Shaping a nanobody against the Vagococcus protease Prp

The starting design is a 114-residue nanobody modelled against Prp, a ribosomal processing cysteine protease from Vagococcus. It sits across the target's strands, touching them with all three complementarity-determining regions (CDRs). All structures and binding effects described here are inferred by computation, not observed.

Target sequence: MIDVAFTHNKQHQIVAFEMSGHAGSGPCGYDIVCAACSALSINTVNSISQLANFDLIVEVDDGYLFATLPEDITKEQLKISQILLSSLLIGLDEIEKEYSQFIQVTKN

Starting nanobody: QVQLVESGGGLVQAEGSLRLSCLVSGDTSWIFHEGWYRQAPGKQREFVARINILGRAHYADSVRGRFTISKDNSKKTLYLQMGSLQPEDTAVYYCRLIYGREYWGQGTQVTVSS

In silico complex, binder last:
Amino acid sequence: MIDVAFTHNKQHQIVAFEMSGHAGSGPCGYDIVCAACSALSINTVNSISQLANFDLIVEVDDGYLFATLPEDITKEQLKISQILLSSLLIGLDEIEKEYSQFIQVTKN
Amino acid sequence: QVQLVESGGGLVQAEGSLRLSCLVSGDTSWIFHEGWYRQAPGKQREFVARINILGRAHYADSVRGRFTISKDNSKKTLYLQMGSLQPEDTAVYYCRLIYGREYWGQGTQVTVSS
């Protein structure tokens, strides 16, 4: 199972997300749930870098991704990041609806 | 402002046990990525253990099965229970926290004698 967690601040903005585990939705190299979650997450990290002009603080390991907003970003950078992070959450929520036995999304 | 203070280091015999503590103070109103690192003399700082925002632990291969990371949110304290200690575990142990930036404690010395 893939566990996904989004952390919100007091202003209800997404400040971090984390993914851990493996879906087990197919044989090695054909796990479509893992592939979809990885593609969405990688695209979000890269899109924030290219479109908001700052990098998330990221930690990556086998079967693990943690990403969080750095301090001292501008209001415009925060705005763009919230759109992109919300897009990630929307995508992962839809995967969870279809594949609930392989992925769980927690919103903190 | 976030501050980290490690304690519980010391001298211990091989095969012994030690429990490290890291007290987190300051404005920490949301869940963090927390962990322990260590640095032996003349070596680069290396990962030991982390606890993720879902409370799941991950360990370096060299300590898996011997060390246990945990936290007590009510005491704002991160722990590292170290068992079956060997001389190669001798290092300064640092706690680390990511909250808008990377925070490190001052470190606590662990010395394992043969």
């Amino acid at each position: 199972m893939i566990d996904v967690a989004f952390t919100h601040n007091k202003q209800h903005q997404i400040v971090a997300f984390e993914m851990s585990g493996h879906a087990g939705s197919g044989p090695c190299g054909y796990d479509i749930v893992c592939a979809a979650c990885s593609a969405l997450s990688i695209n979000t990290v890269n899109s924030i870098s290219q479109l908001a002009n700052f990098d998330l603080i990221v930690e990556v390991d086998d079967g693990y991704l943690f990403a969080t907003l750095p301090e001292d970003i501008t209001k415009e950078q925060l705005k763009i990041s919230q759109i992109l992070l919300s897009s990630l959450l929307i995508g992962l929520d839809e995967i969870e609806k279809e594949y609930s036995q392989f992925i769980q999304v927690t919103k903190n | 402002q976030v501050q980290l203070v490690e304690s519980g280091g010391g001298l211990v015999q091989a095969e012994g046990s030690l429990r490290l503590s890291c007290l987190v103070s300051g404005d920490t109103s949301w869940i963090f990525h927390e962990g322990w690192y260590r640095q032996a003399p003349g070596k680069q700082r290396e990962f030991v253990a982390r606890i993720n925002i879902l409370g799941r632990a991950h360990y370096a291969d060299s300590v898996r099965g011997r060390f246990t990371i945990s936290k007590d949110n009510s005491k704002k304290t991160l722990y590292l229970q170290m068992g079956s200690l060997q001389p190669e575990d001798t290092a300064v142990y640092y706690c680390r926290l990511i909250y808008g930036r990377e925070y490190w404690g001052q470190g606590t010395q662990v010395t394992v004698s043969s």

Residues are numbered sequentially along each chain, without an antibody numbering scheme. In CDR1, Trp30 rests on target Val15, and His33 on target Tyr64 and Phe66. In CDR2, Asn52 and the Ile53 backbone hydrogen-bond to target Glu18, while Arg50 pairs with target Glu59 and Asp61, and Arg56 with target Asp3. In CDR3, Ile98 lies against target Ile57 and Phe66, Arg96 pairs with target Glu59, and Gly100 and Arg101 hold target Glu71. All substitutions are in the nanobody, and each mutant is compared with the incumbent, the best design so far.

The p.Phe32Gly, p.Asn52Leu, p.Arg56Lys mutant is built from the starting design and is predicted to be much the stronger binder. Leu52 gives up the hydrogen bond to target Glu18 but lies against both that residue and target Tyr64. Lys56 keeps the salt bridge to target Asp3, and Gly32, replacing a ring with no stable contact, grazes target Glu18. Nonpolar cover for the tyrosine may help, although no substitution can be credited separately. This mutant becomes the incumbent.

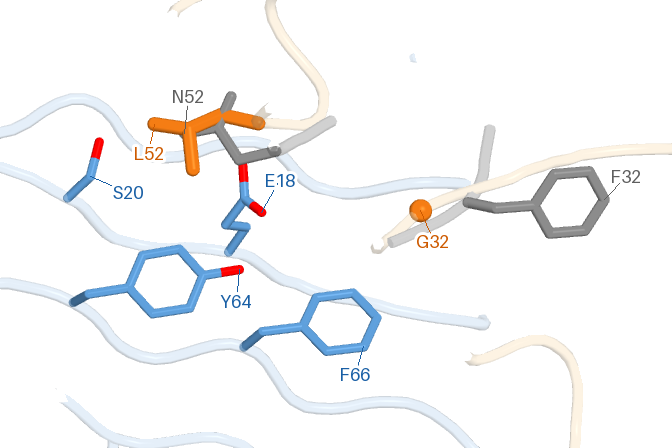
Substitutions p.Asn52Leu and p.Phe32Gly near target Glu18, Ser20, Tyr64 and Phe66, with old side chains gray, new ones orange and target residues blue. In every panel, a dashed line is a polar contact in that particular model; the description keeps to bonds found in a majority of the models.

The substitution p.Ile98Tyr appears to hurt predicted binding badly. Ile98 fits against target Ile57 and Phe66, whereas the mutant cannot be placed on the target with confidence. A long, rigid ring with a polar tip is probably too much for this hydrophobic patch, and isoleucine stays.

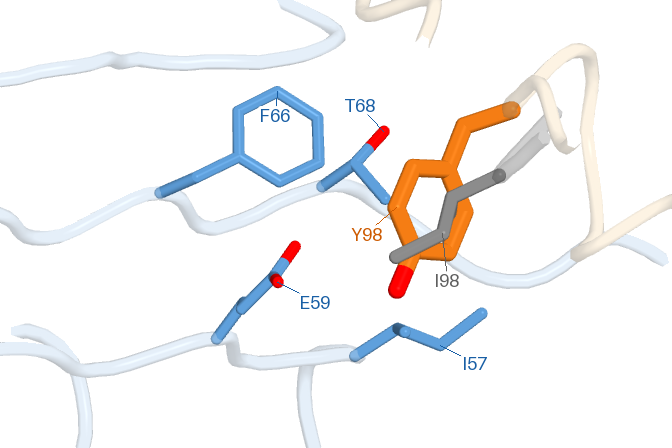
Substitution p.Ile98Tyr with target Ile57, Glu59, Phe66 and Thr68.

Modelling suggests that p.Leu52Ile hinders recognition of the target. Both isomers touch target Glu18 and Tyr64, so the contacts do not explain the loss. Isoleucine branches at the beta carbon, next to the backbone, and may fit less comfortably. Leucine is retained.

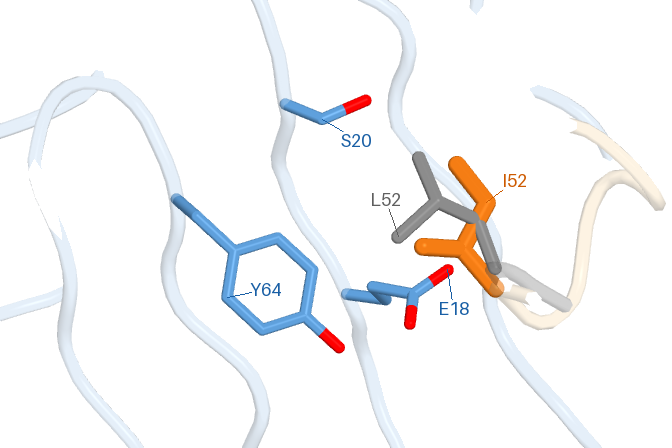
Substitution p.Leu52Ile with target Glu18, Ser20 and Tyr64.

The p.Leu54Val mutant shows improved predicted binding. Leucine at this CDR2 position touches target Ala5 and Thr106, while valine settles against target Asp3. The shorter side chain may sit more easily here, though the contacts offer no clear reason, and Arg50 even loses its salt bridge to target Glu59. Val54 joins the incumbent.

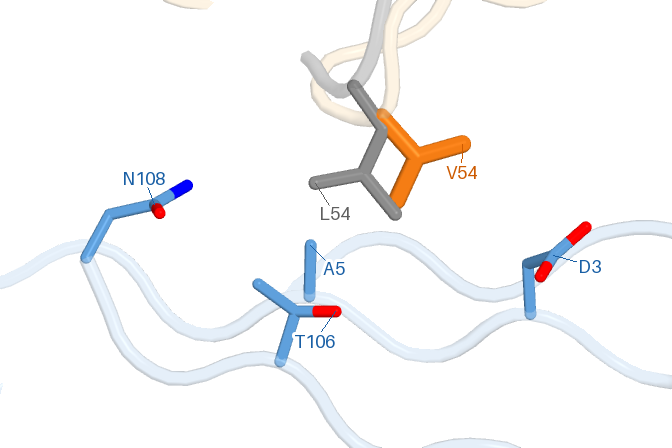
Substitution p.Leu54Val with target Asp3, Ala5, Thr106 and Asn108.

When p.Ile53Gly, p.Arg96Lys and p.Gly100Leu are introduced together, computed binding weakens. Gly53 preserves the backbone hydrogen bond to target Glu18 but loses isoleucine's packing against target Ala5, Glu18 and Phe66. Lys96 still pairs with target Glu59, and Leu100 keeps its backbone bond to target Glu71 while adding packing there. The space left at position 53 is a plausible cause, though not an isolated one. The incumbent stands.

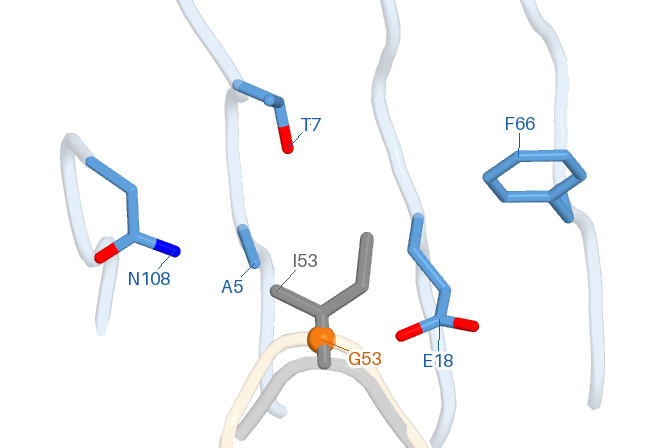
Substitution p.Ile53Gly with target Ala5, Thr7, Glu18, Phe66 and Asn108.

The mutant carrying p.Ile53Pro and p.Arg101Tyr is expected to be a far weaker binder than the incumbent. It has no reliable modelled pose. Proline lacks an amide hydrogen and constrains the loop, which could disrupt both the backbone bond to target Glu18 and the surrounding packing. Tyrosine also removes a positive charge beside target Glu71. Either could be responsible, and neither is kept.

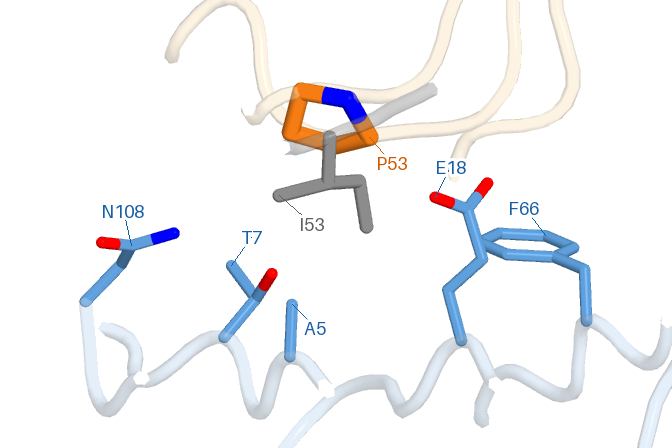
Substitution p.Ile53Pro, with the mutant laid onto the earlier design's pose, near target Ala5, Thr7, Glu18, Phe66 and Asn108.

Together, p.Gly32Leu, p.Arg50Lys and p.Lys56Arg seem to hurt predicted binding. Leu32 finds no lasting partner, and Lys50 pairs with target Glu59 in place of Asp61. Arg56 keeps target Asp3 and adds a hydrogen bond to target Ser20. Meanwhile His33 and His58 stop packing on target Tyr64, and framework Tyr37 loses a hydrogen bond to target Glu59. Conserving charge apparently does not guarantee the same fit, and the mutant is set aside.

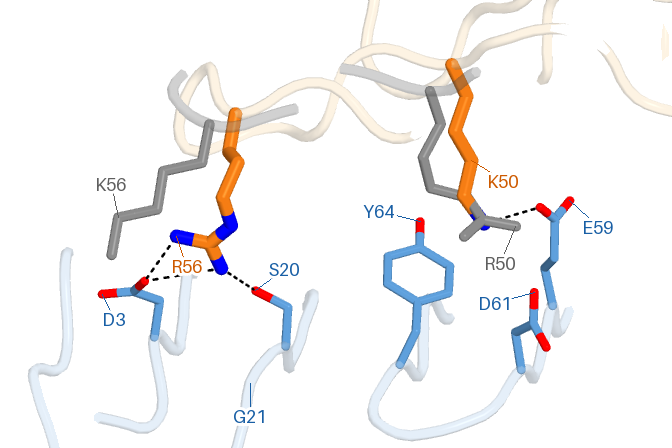
Substitutions p.Arg50Lys and p.Lys56Arg with target Asp3, Ser20, Gly21, Glu59, Asp61 and Tyr64.

The model suggests that p.Leu52Val greatly hinders recognition. Valine still touches target Glu18 and Tyr64, but His58 loses contact with that tyrosine, while Arg50 regains target Glu59. Both beta-branched replacements fare worse than leucine, the smaller one more so, which suggests that shape and reach both matter. Leu52 remains.

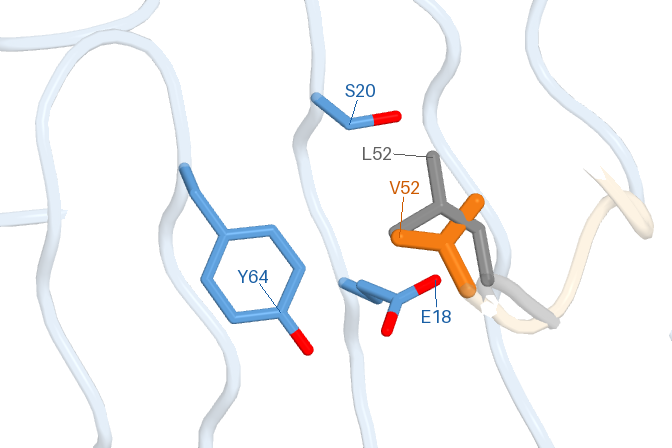
Substitution p.Leu52Val with target Glu18, Ser20 and Tyr64.

The p.Arg50Lys, p.His58Tyr, p.Arg101Lys mutant shows sharply reduced binding in the prediction. Arg50 pairs with target Asp61 and lies on target Tyr64, but lysine only brushes them. Tyr58 leaves that tyrosine and skims target Ser20, while Lys101 still touches target Glu71. The bonds from Lys56 to target Asp3 and from Tyr37 to target Glu59 also disappear. A loosened CDR2 is a likely explanation, and the incumbent is unchanged.

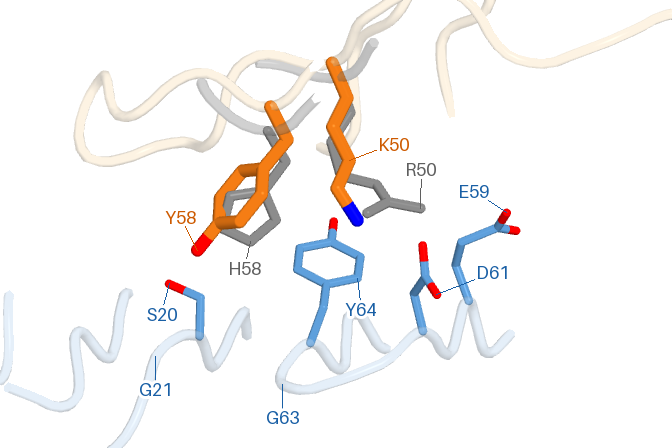
Substitutions p.Arg50Lys and p.His58Tyr with target Ser20, Gly21, Glu59, Asp61, Gly63 and Tyr64.

When p.Arg50Pro and p.His58Asp enter the incumbent, predicted binding is greatly weakened. No dependable pose emerges. Both original side chains rest on target Tyr64. Proline cannot supply the salt bridge to target Asp61 and may distort the nanobody's strand, while aspartate brings negative charge toward an acidic surface. Arg50 and His58 stay.

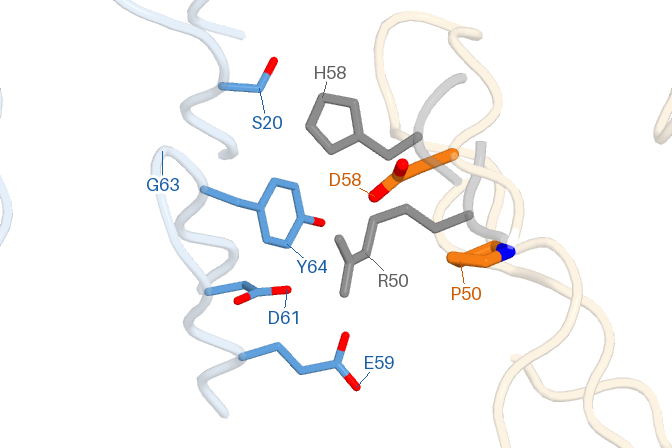
Substitutions p.Arg50Pro and p.His58Asp with target Ser20, Glu59, Asp61, Gly63 and Tyr64.

The p.Tyr99Leu mutant, set against the incumbent, is predicted to be the stronger binder. Tyrosine has no consistent contact, whereas leucine lightly touches target Val15, Ala16, Phe66 and Thr68. The Gly100 backbone gains a hydrogen bond to target Thr68 and Ile31 gains packing on target Asn108, although Trp30 leaves target Thr7. The smaller aliphatic residue may let CDR3 settle closer. Leu99 is carried forward.

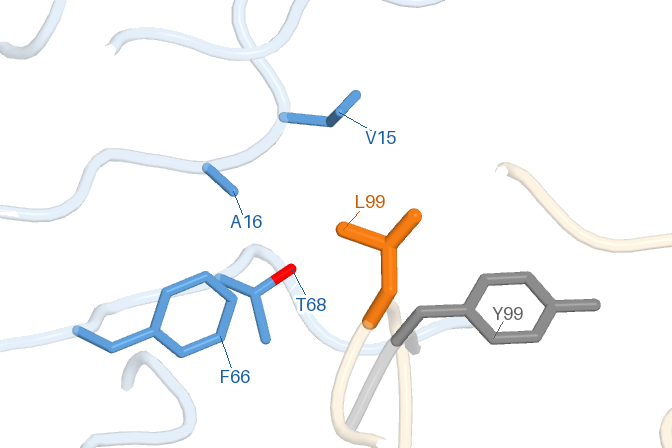
Substitution p.Tyr99Leu with target Val15, Ala16, Phe66 and Thr68.

The pair p.Ile31Thr and p.Ile98Ala seems very harmful to modelled binding. Ile31 makes a backbone hydrogen bond to target Thr7 and packs on target Thr7 and Asn108, and threonine holds none of these steadily. Ala98 still reaches target Phe66, but Gly100 loses its bond to target Thr68. Alanine may underfill the hydrophobic patch, though the two effects cannot be separated. Both isoleucines are retained.

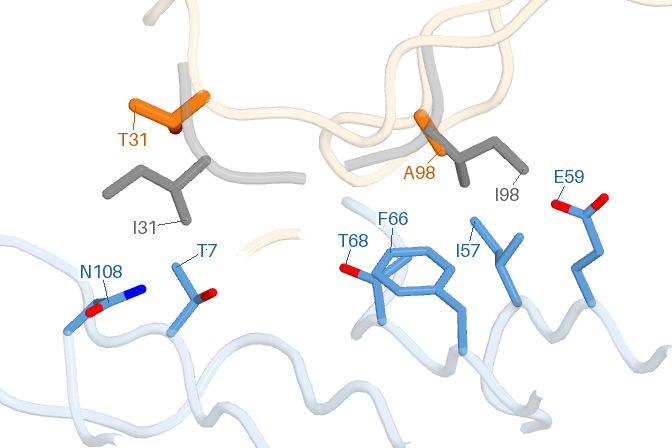
Substitutions p.Ile98Ala and p.Ile31Thr with target Thr7, Ile57, Glu59, Phe66, Thr68 and Asn108.

Our model suggests that p.His33Ala with p.Ile98Leu enhances recognition. Ala33 keeps contact with target Phe66 but surrenders histidine's packing on target Glu59 and Tyr64 and its hydrogen bond to the latter. Ile98 at this stage touches only target Phe66, while Leu98 spans target Ile57, Phe66 and Thr68. Better coverage of this patch may outweigh the lost contacts, or removing histidine may itself relieve crowding. The pair passes into the incumbent.

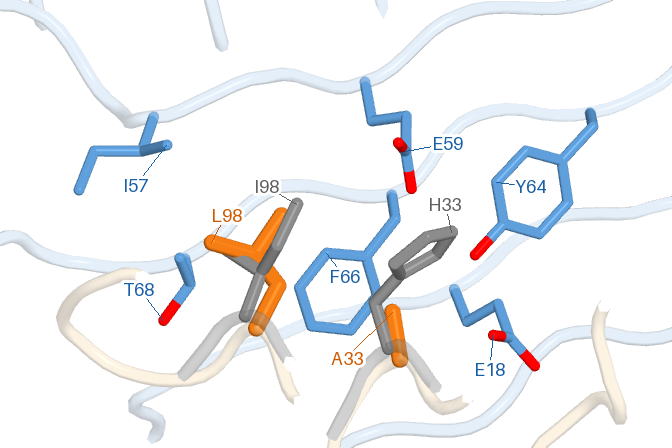
Substitutions p.Ile98Leu and p.His33Ala with target Glu18, Ile57, Glu59, Tyr64, Phe66 and Thr68.

The p.Ser29Asn mutant shows essentially unchanged predicted binding. In CDR1, serine only grazes target Lys10, and asparagine hydrogen-bonds to the backbone of target His8. A bond at the rim may do little more than replace one to water. Serine stays.

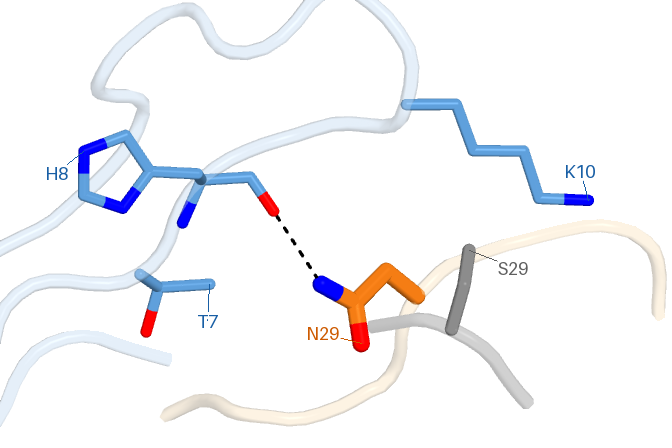
Substitution p.Ser29Asn with target Thr7, His8 and Lys10.

When p.Ile31Glu is introduced, computed binding is left about the same. The backbone hydrogen bond to target Thr7 survives, and packing shifts from target Asn108 to Thr7. That bond, absent from the earlier threonine mutant, may matter more than side-chain hydrophobicity here. Ile31 is kept.

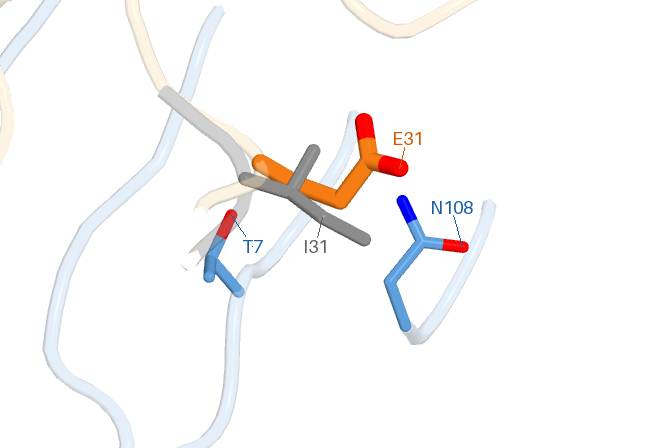
Substitution p.Ile31Glu with target Thr7 and Asn108.

The p.Tyr103Trp mutant is predicted to be neither appreciably stronger nor weaker than the incumbent. Tyrosine, at the end of CDR3, hydrogen-bonds to target Glu71, which tryptophan scarcely reaches. That bond probably contributes little, and the incumbent keeps tyrosine.

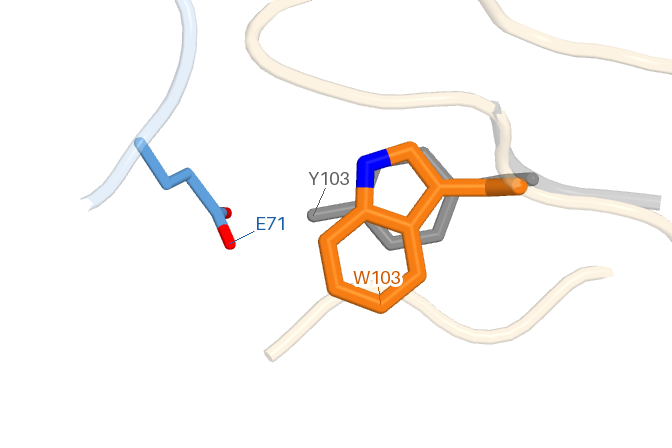
Substitution p.Tyr103Trp with target Glu71.

The best design overall carries p.Phe32Gly, p.His33Ala, p.Asn52Leu, p.Leu54Val, p.Arg56Lys, p.Ile98Leu and p.Tyr99Leu. Its interface is modelled with confidence, and it is predicted to bind far better than the starting design.

Final nanobody: QVQLVESGGGLVQAEGSLRLSCLVSGDTSWIGAEGWYRQAPGKQREFVARILIVGKAHYADSVRGRFTISKDNSKKTLYLQMGSLQPEDTAVYYCRLLLGREYWGQGTQVTVSS

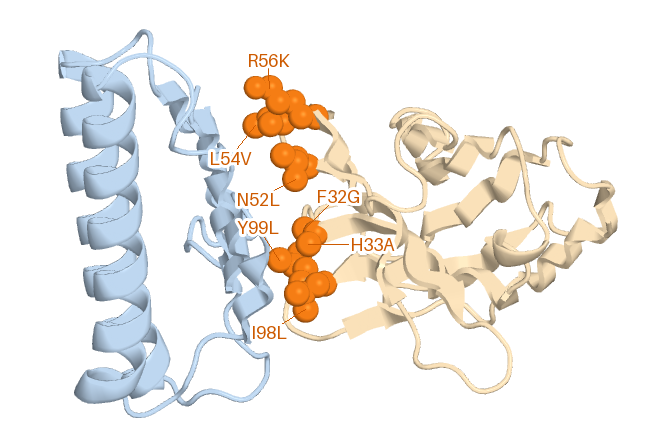
The whole final complex, with the target pale blue, the nanobody pale orange and side chains that differ from the start as orange spheres.

Against this target, the predictions favor medium-sized aliphatic side chains on the strands: Leu52 on target Glu18 and Tyr64, Ile53 on target Ala5 and Glu18, and Leu98 on target Ile57, Phe66 and Thr68, supported by Val54 and Leu99. Small residues at nanobody positions 32 and 33 accompany gains, though neither is tested alone. The favored design meets the target's Asp61, Asp3 and Glu59 with Arg50, Lys56 and Arg96, and keeps His58 against target Tyr64. Backbone hydrogen bonds from nanobody positions 31, 53 and 100 fasten the three loops, while the substitutions tried singly at 29, 31 and 103 make little difference.

The predictions disfavor beta-branching at nanobody position 52 and tyrosine at 98. With less certainty, because the substitutions come in groups, they also argue against replacing Arg50 or His58, placing glycine or proline at 53, and shrinking 98 to alanine.